The target was an EVE domain-containing protein from Gammaproteobacteria.

Target sequence: MNYWIFQCKKEKYDISSSEVLFSGMTGWWKANQYRSDMSVGDVVFFWLAGDAHYRGIYGRGEITSKPYQWQSESKKGYSVDVICSRRLDQPILATDVKSVRDLANIQILNMPMGSNFLLSKSEGLILEELFANRVKEQDHER

Starting binder: GLTKEEIYEMRKEGIAILVKQAIKDFGLEITDELVNKLLDEIPEEIYEKYTEPDSDGMEVADTVNEFLDDYLSQ

Backbone model:
């Protein structure tokens, strides 16, 4: 089982909106980078690119399909299907991620090129814990 | 901010990462010779797009991957 960050841009897919990303939502995501490492059941953290005040993780999900090719008249690429298992009320900002020593050098922080970023096992487990703690905080505040 | 030279070098490093993972995705051995060959085959306009202030790095990365997939599949 692998851990991923899937990145999108606000102007194309604004996951800061709970109307766009919510628990139970299914959809496809680009799978152009590291696609040979993708398997059903892999964990995905949904990342919104952009300005520091909103850049970060807005949810967690799982890959639900093998990579598949798509083609239009002018473009082609690969996609996977994903389900969102939990959305955050408050994101884990990129600055929050960077403040964790063992996450401070993950690729997306310094080389945010592309849509798919493979995490190490330890980075994935640390990010899972960070996500779970944020969920606990939000559930407590209700 | 980064200078234009720093942006260019960072983007060239990013494209090299894409090249290495495309080689791996095709089941090929990653070697300096193959990496450098593929870096040279990528059209210069893609490198130039990466230096533009308003460039979309995710679209450029997708364009690079599409080129590499076509090149490696022949």

Every binding outcome here was judged from a predicted interface, so structures and results alike were computed rather than measured.

Round 1 made I15N/K24L in the binder's first helix, where I15 lay against target M113 and K24 formed a salt bridge with target D37. The pair scored far below the starting design and could not be placed reliably on the target. Losing the charge pair or making a hydrophobic position polar could each have been responsible.

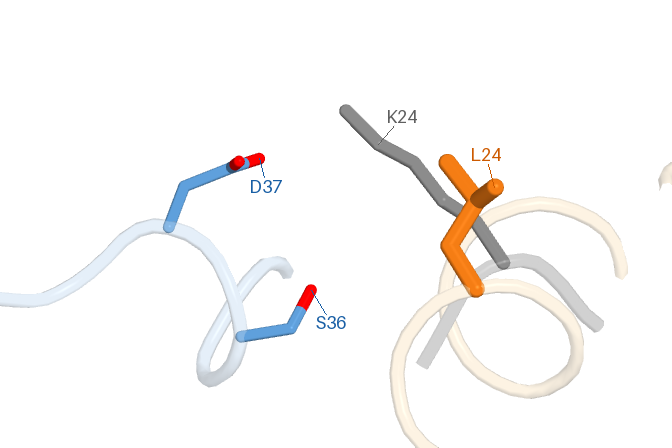
K24L beside target S36 and D37, with the old side chain gray, the new one orange and target residues blue. In every panel, a dashed line is a polar contact in that particular model; some don't hold up in repeat predictions, and the text doesn't count them.

Round 2 tried M58D in helix 4, where the methionine nestled among target Q7, C8, K9 and G114. The result was a predicted loss. Aspartate only skimmed this patch, which probably needed a longer, nonpolar side chain.

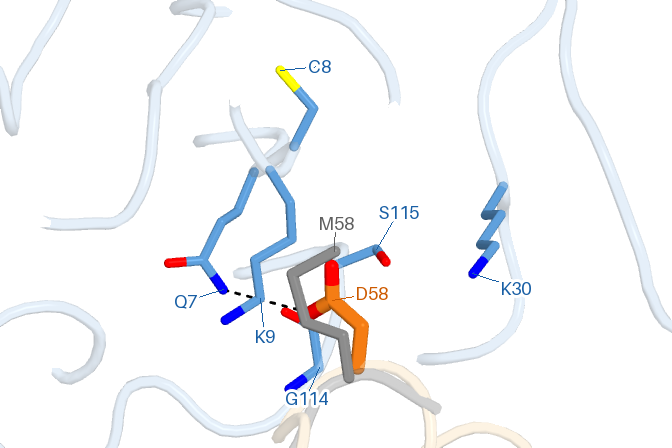
M58D among target Q7, C8, K9, K30, G114 and S115.

Round 3 introduced G57L at a helix 4 glycine that hardly reached target M113 and G114. It scored above the starting design and was kept. Leucine covered target P112 and M113, and the added hydrophobic contact likely outweighed binder I15 slipping off M113.

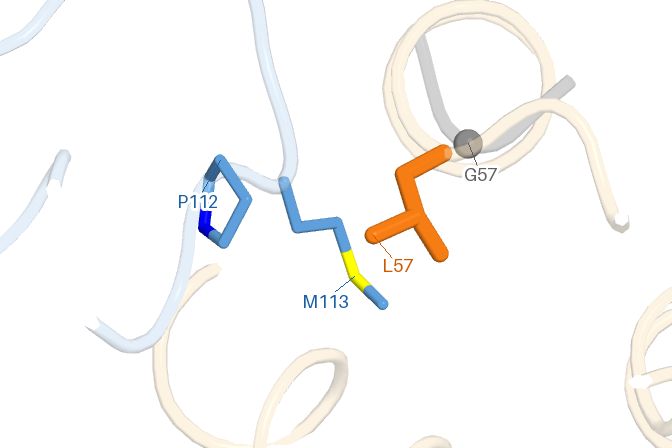
G57L beside target P112 and M113.

Round 4 combined Q21E/D62E. In helix 1, Q21 rested on target Q33 and Y34; in helix 4, D62 had a salt bridge to target K30 and a hydrogen bond to target N32. A predicted loss followed. E21 gained a hydrogen bond to Y34, and E62 paired with target K30 and K75 but left N32. Binder E59 lost K75, and binder N65 lost its bond to the N32 backbone, so the new contacts may have come at their neighbors' expense.

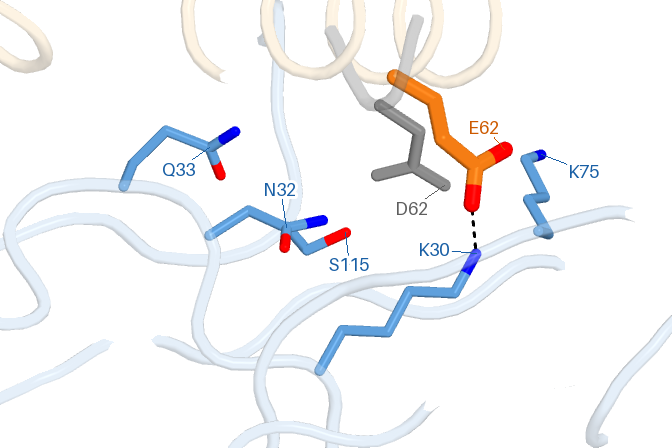
D62E with target K30, N32, Q33 and K75.

In round 5, E13D shortened a helix 1 side chain that leaned on target M111. It scored about level with the best design so far and was not adopted. Aspartate scarcely reached M111, suggesting that this contact mattered little.

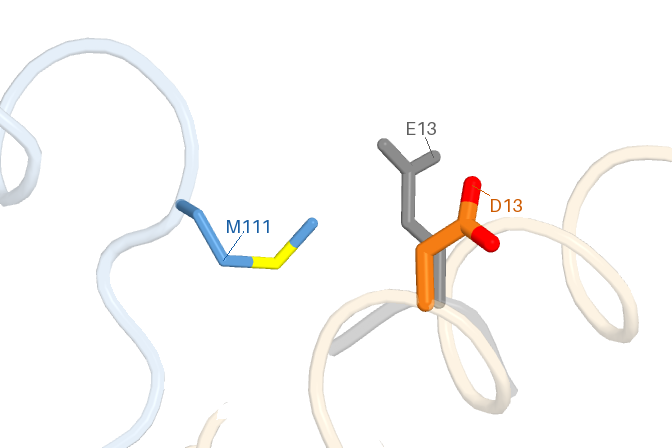
E13D near target M111.

Round 6 tested D25Y in helix 1. The aspartate sat against target Y34, R35 and S36, with a salt bridge to R35 and hydrogen bonds to the S36 side chain and the backbone of both. The predicted loss was large, and no dependable binding pose emerged. A bulky, neutral ring presumably could not replace a small carboxylate holding several partners at once.

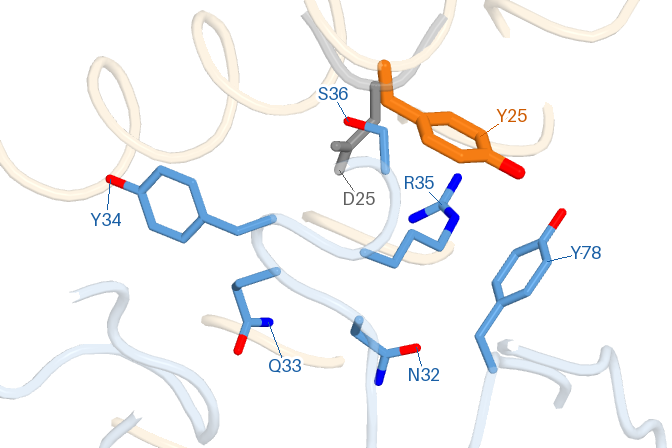
D25Y laid onto the earlier design's pose, near target Y34, R35 and S36.

Round 7 made D62L, replacing the aspartate that bonded to target K30 and N32. It scored below the best design so far. Leucine still touched K30 but made neither polar interaction, so contact alone was apparently not enough beside this lysine.

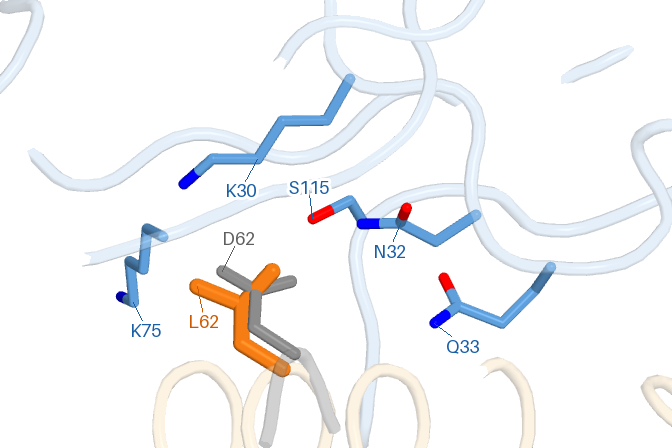
D62L with target K30, N32, Q33 and K75.

Round 8 placed G14V in helix 1, where glycine only grazed target M111 and M113. This brought a predicted loss. Valine reached both methionines, but binder E13, L18 and Q21 lost their packing against target M111, M113 and Q33, respectively. The extra bulk may have nudged the helix out of position.

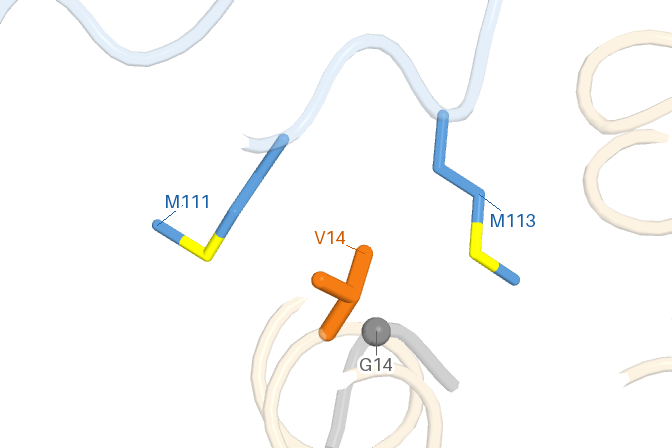
G14V beside target M111 and M113.

Round 9 paired V60L/T63V in helix 4, where V60 touched target M113 and T63 had no lasting target contact. The pair gave a predicted gain and was carried forward. L60 still met M113 and V63 stayed clear of the target, while binder E59 and D62 lost their links to target K75 and N32, respectively. The contacts did not explain the gain, and neither mutation could be credited alone.

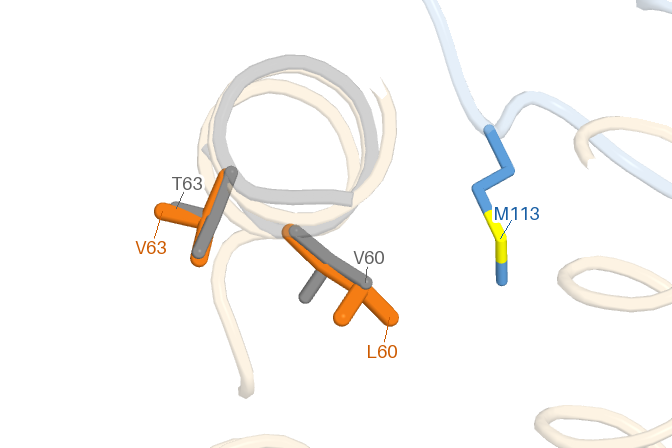
V60L/T63V with target M113.

Round 10 made A61H/E66D in helix 4. A61 sat against target M113, while E66 lay along target K76 and hydrogen-bonded to its backbone. The variant fell far below the best design so far, with no trustworthy pose. Histidine may have crowded M113, or the shorter acid may have fallen short of K76.

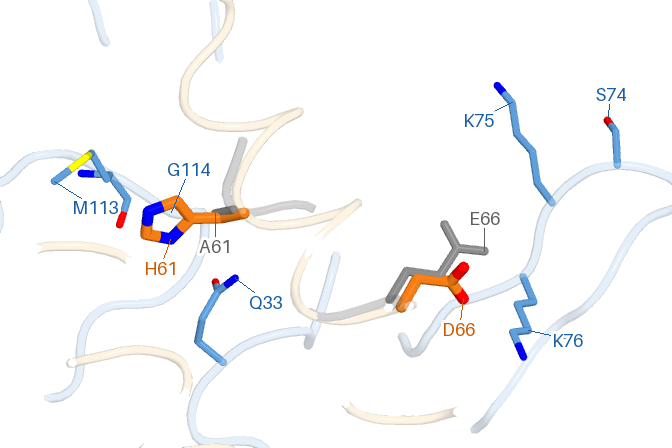
A61H/E66D near target Q33, K75, K76 and M113.

In round 11, S55A/L60M changed a loop serine with no regular target partner and the leucine touching target M113. The prediction was essentially unchanged, and neither mutation was kept. A55 stayed off the target and M60 eased away from M113, perhaps offset by binder I15 regaining M113 and binder D62 regaining target N32.

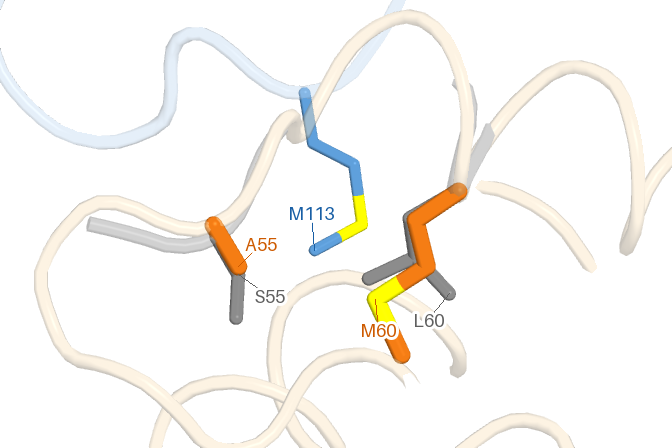
S55A/L60M with target M113.

Round 12 tried I7Y at a helix 1 position without persistent target contact. It scored above the best design so far and took its place. Tyrosine did not engage the target either, but binder M10 now settled against target M111. The benefit was probably indirect, through how helix 1 sat.

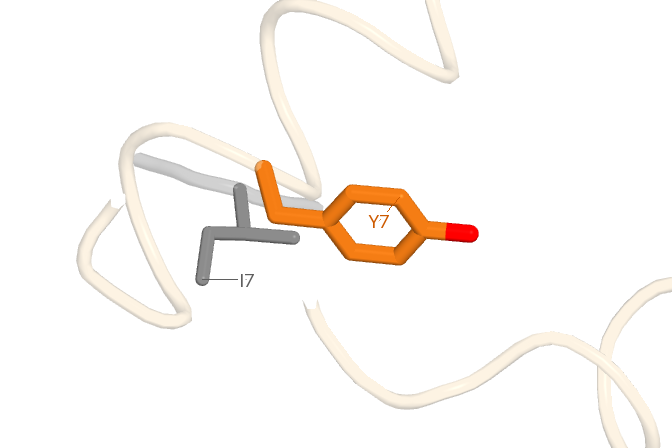
I7Y, with no target residue close enough to be drawn.

Round 13 applied E13Q/L57G to residues that touched target M111 and M113, respectively. A large predicted loss resulted. Both replacements made only glancing contact, and binder M10, L18 and A61 also lost packing. Since leucine had outscored glycine in round 3 and position 13 had tolerated shortening, L57G was the likelier cause.

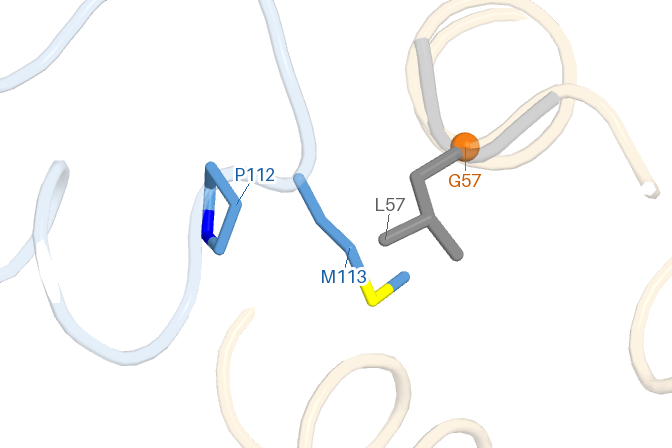
L57G beside target P112 and M113.

Round 14 made M10I/I15V in helix 1, where M10 rested on target M111 and I15 only brushed target M113. The pair scored below the best design so far. Neither new residue made much contact, and binder E13 also came away from M111. The branched isoleucine may have lacked methionine's reach, though I15V could have contributed.

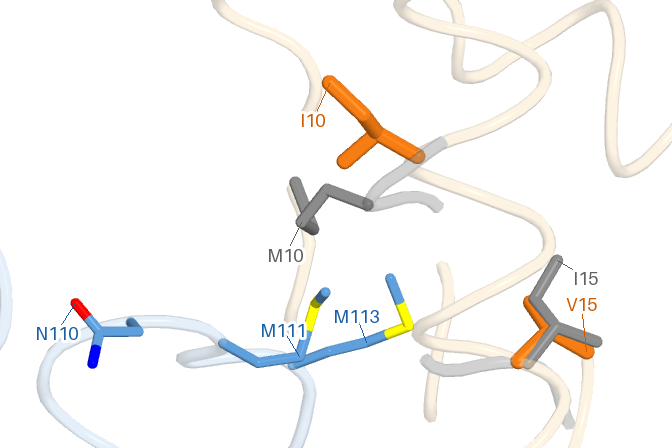
M10I/I15V near target N110, M111 and M113.

Round 15 tested M58Q, at the methionine then lying against target Q7, C8, K9 and S115. It scored far below the best design so far. Glutamine kept Q7 and K9 but lost C8 and S115. As it is about as long as methionine, this and M58D together suggested a need for nonpolar character as well as reach.

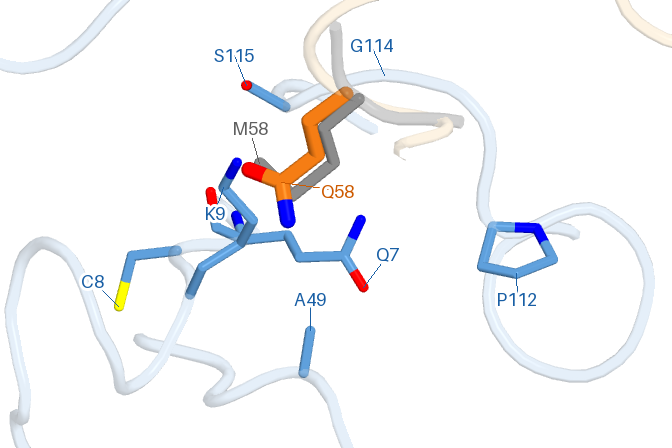
M58Q among target Q7, C8, K9, G114 and S115.

Round 16 combined A61Q/D62W, replacing the alanine against target M113 and the aspartate paired with target K30. The predicted loss was large, and the binder's placement became uncertain. Both mutations added bulk along the contact face of helix 4 and one removed a charge, so crowding and a missing salt bridge were both plausible causes.

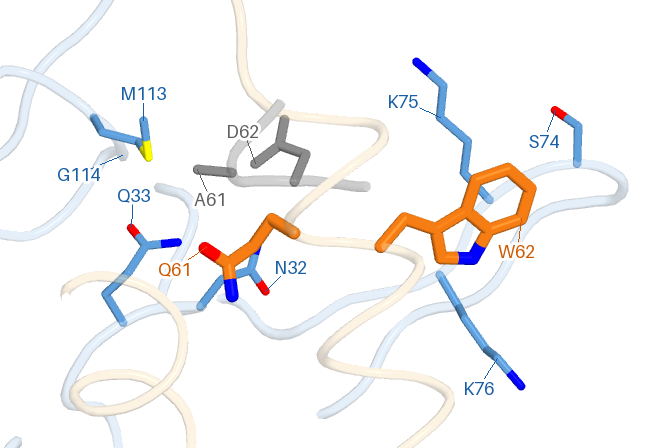
A61Q/D62W laid onto the earlier design's pose, near target N32, Q33, K75 and M113.

Round 17 made I17M/L57N. In helix 1, I17 lightly touched target Y34, Q107 and M111, while L57 lay on target M113. The outcome was a predicted loss. M17 pressed against Q107 and M111 and N57 still met M113, but binder D25 lost its packing with target Y34. A polar amide was probably a poorer partner for M113 than leucine, although the two mutations were not separated.

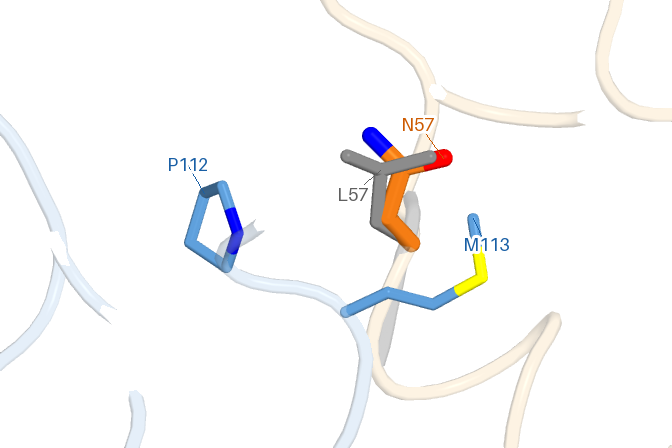
L57N beside target P112 and M113.

The best design overall came from round 12. It carried I7Y/G57L/V60L/T63V and scored far above the start, with a confidently predicted interface.

Final binder: GLTKEEYYEMRKEGIAILVKQAIKDFGLEITDELVNKLLDEIPEEIYEKYTEPDSDLMELADVVNEFLDDYLSQ

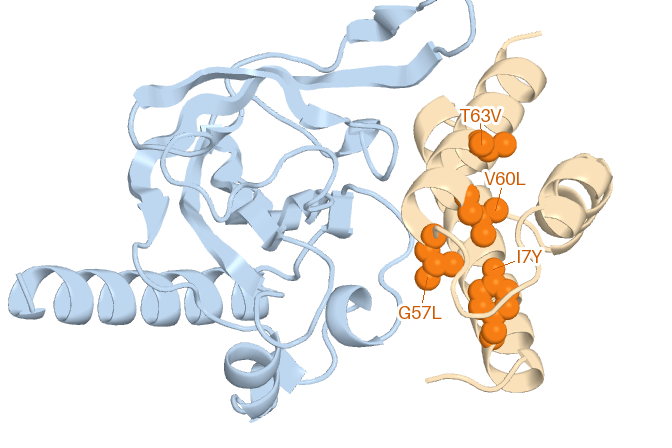
The final complex, with the target pale blue, the binder pale orange and the I7Y/G57L/V60L/T63V side chains as orange spheres.

The predictions favored a binder that surrounded target M113 with nonpolar side chains, here L18, L57, L60 and a small A61, and that reached target M111 with M10. They also favored a long, nonpolar residue at binder position 58, where methionine met target Q7, C8, K9 and S115. Binder Y7 helped from outside the interface, and V63 was favored together with L60.

Around this hydrophobic center, the predictions favored complementary charges, most clearly aspartate at binder position 25 for target R35 and S36, and at position 62 for target K30. Binder K24, D56, D69 and D70 paired with target D37, K9, R35 and K76, respectively, and binder N65 and E66 added hydrogen bonds, though none of these was tested alone. The binder changes to avoid were polar residues at 58, glycine at 57, valine at 14, and giving up the aspartate at 25 or 62. Paired mutations also argued, less firmly, against bulk at 61 and a polar side chain at 57.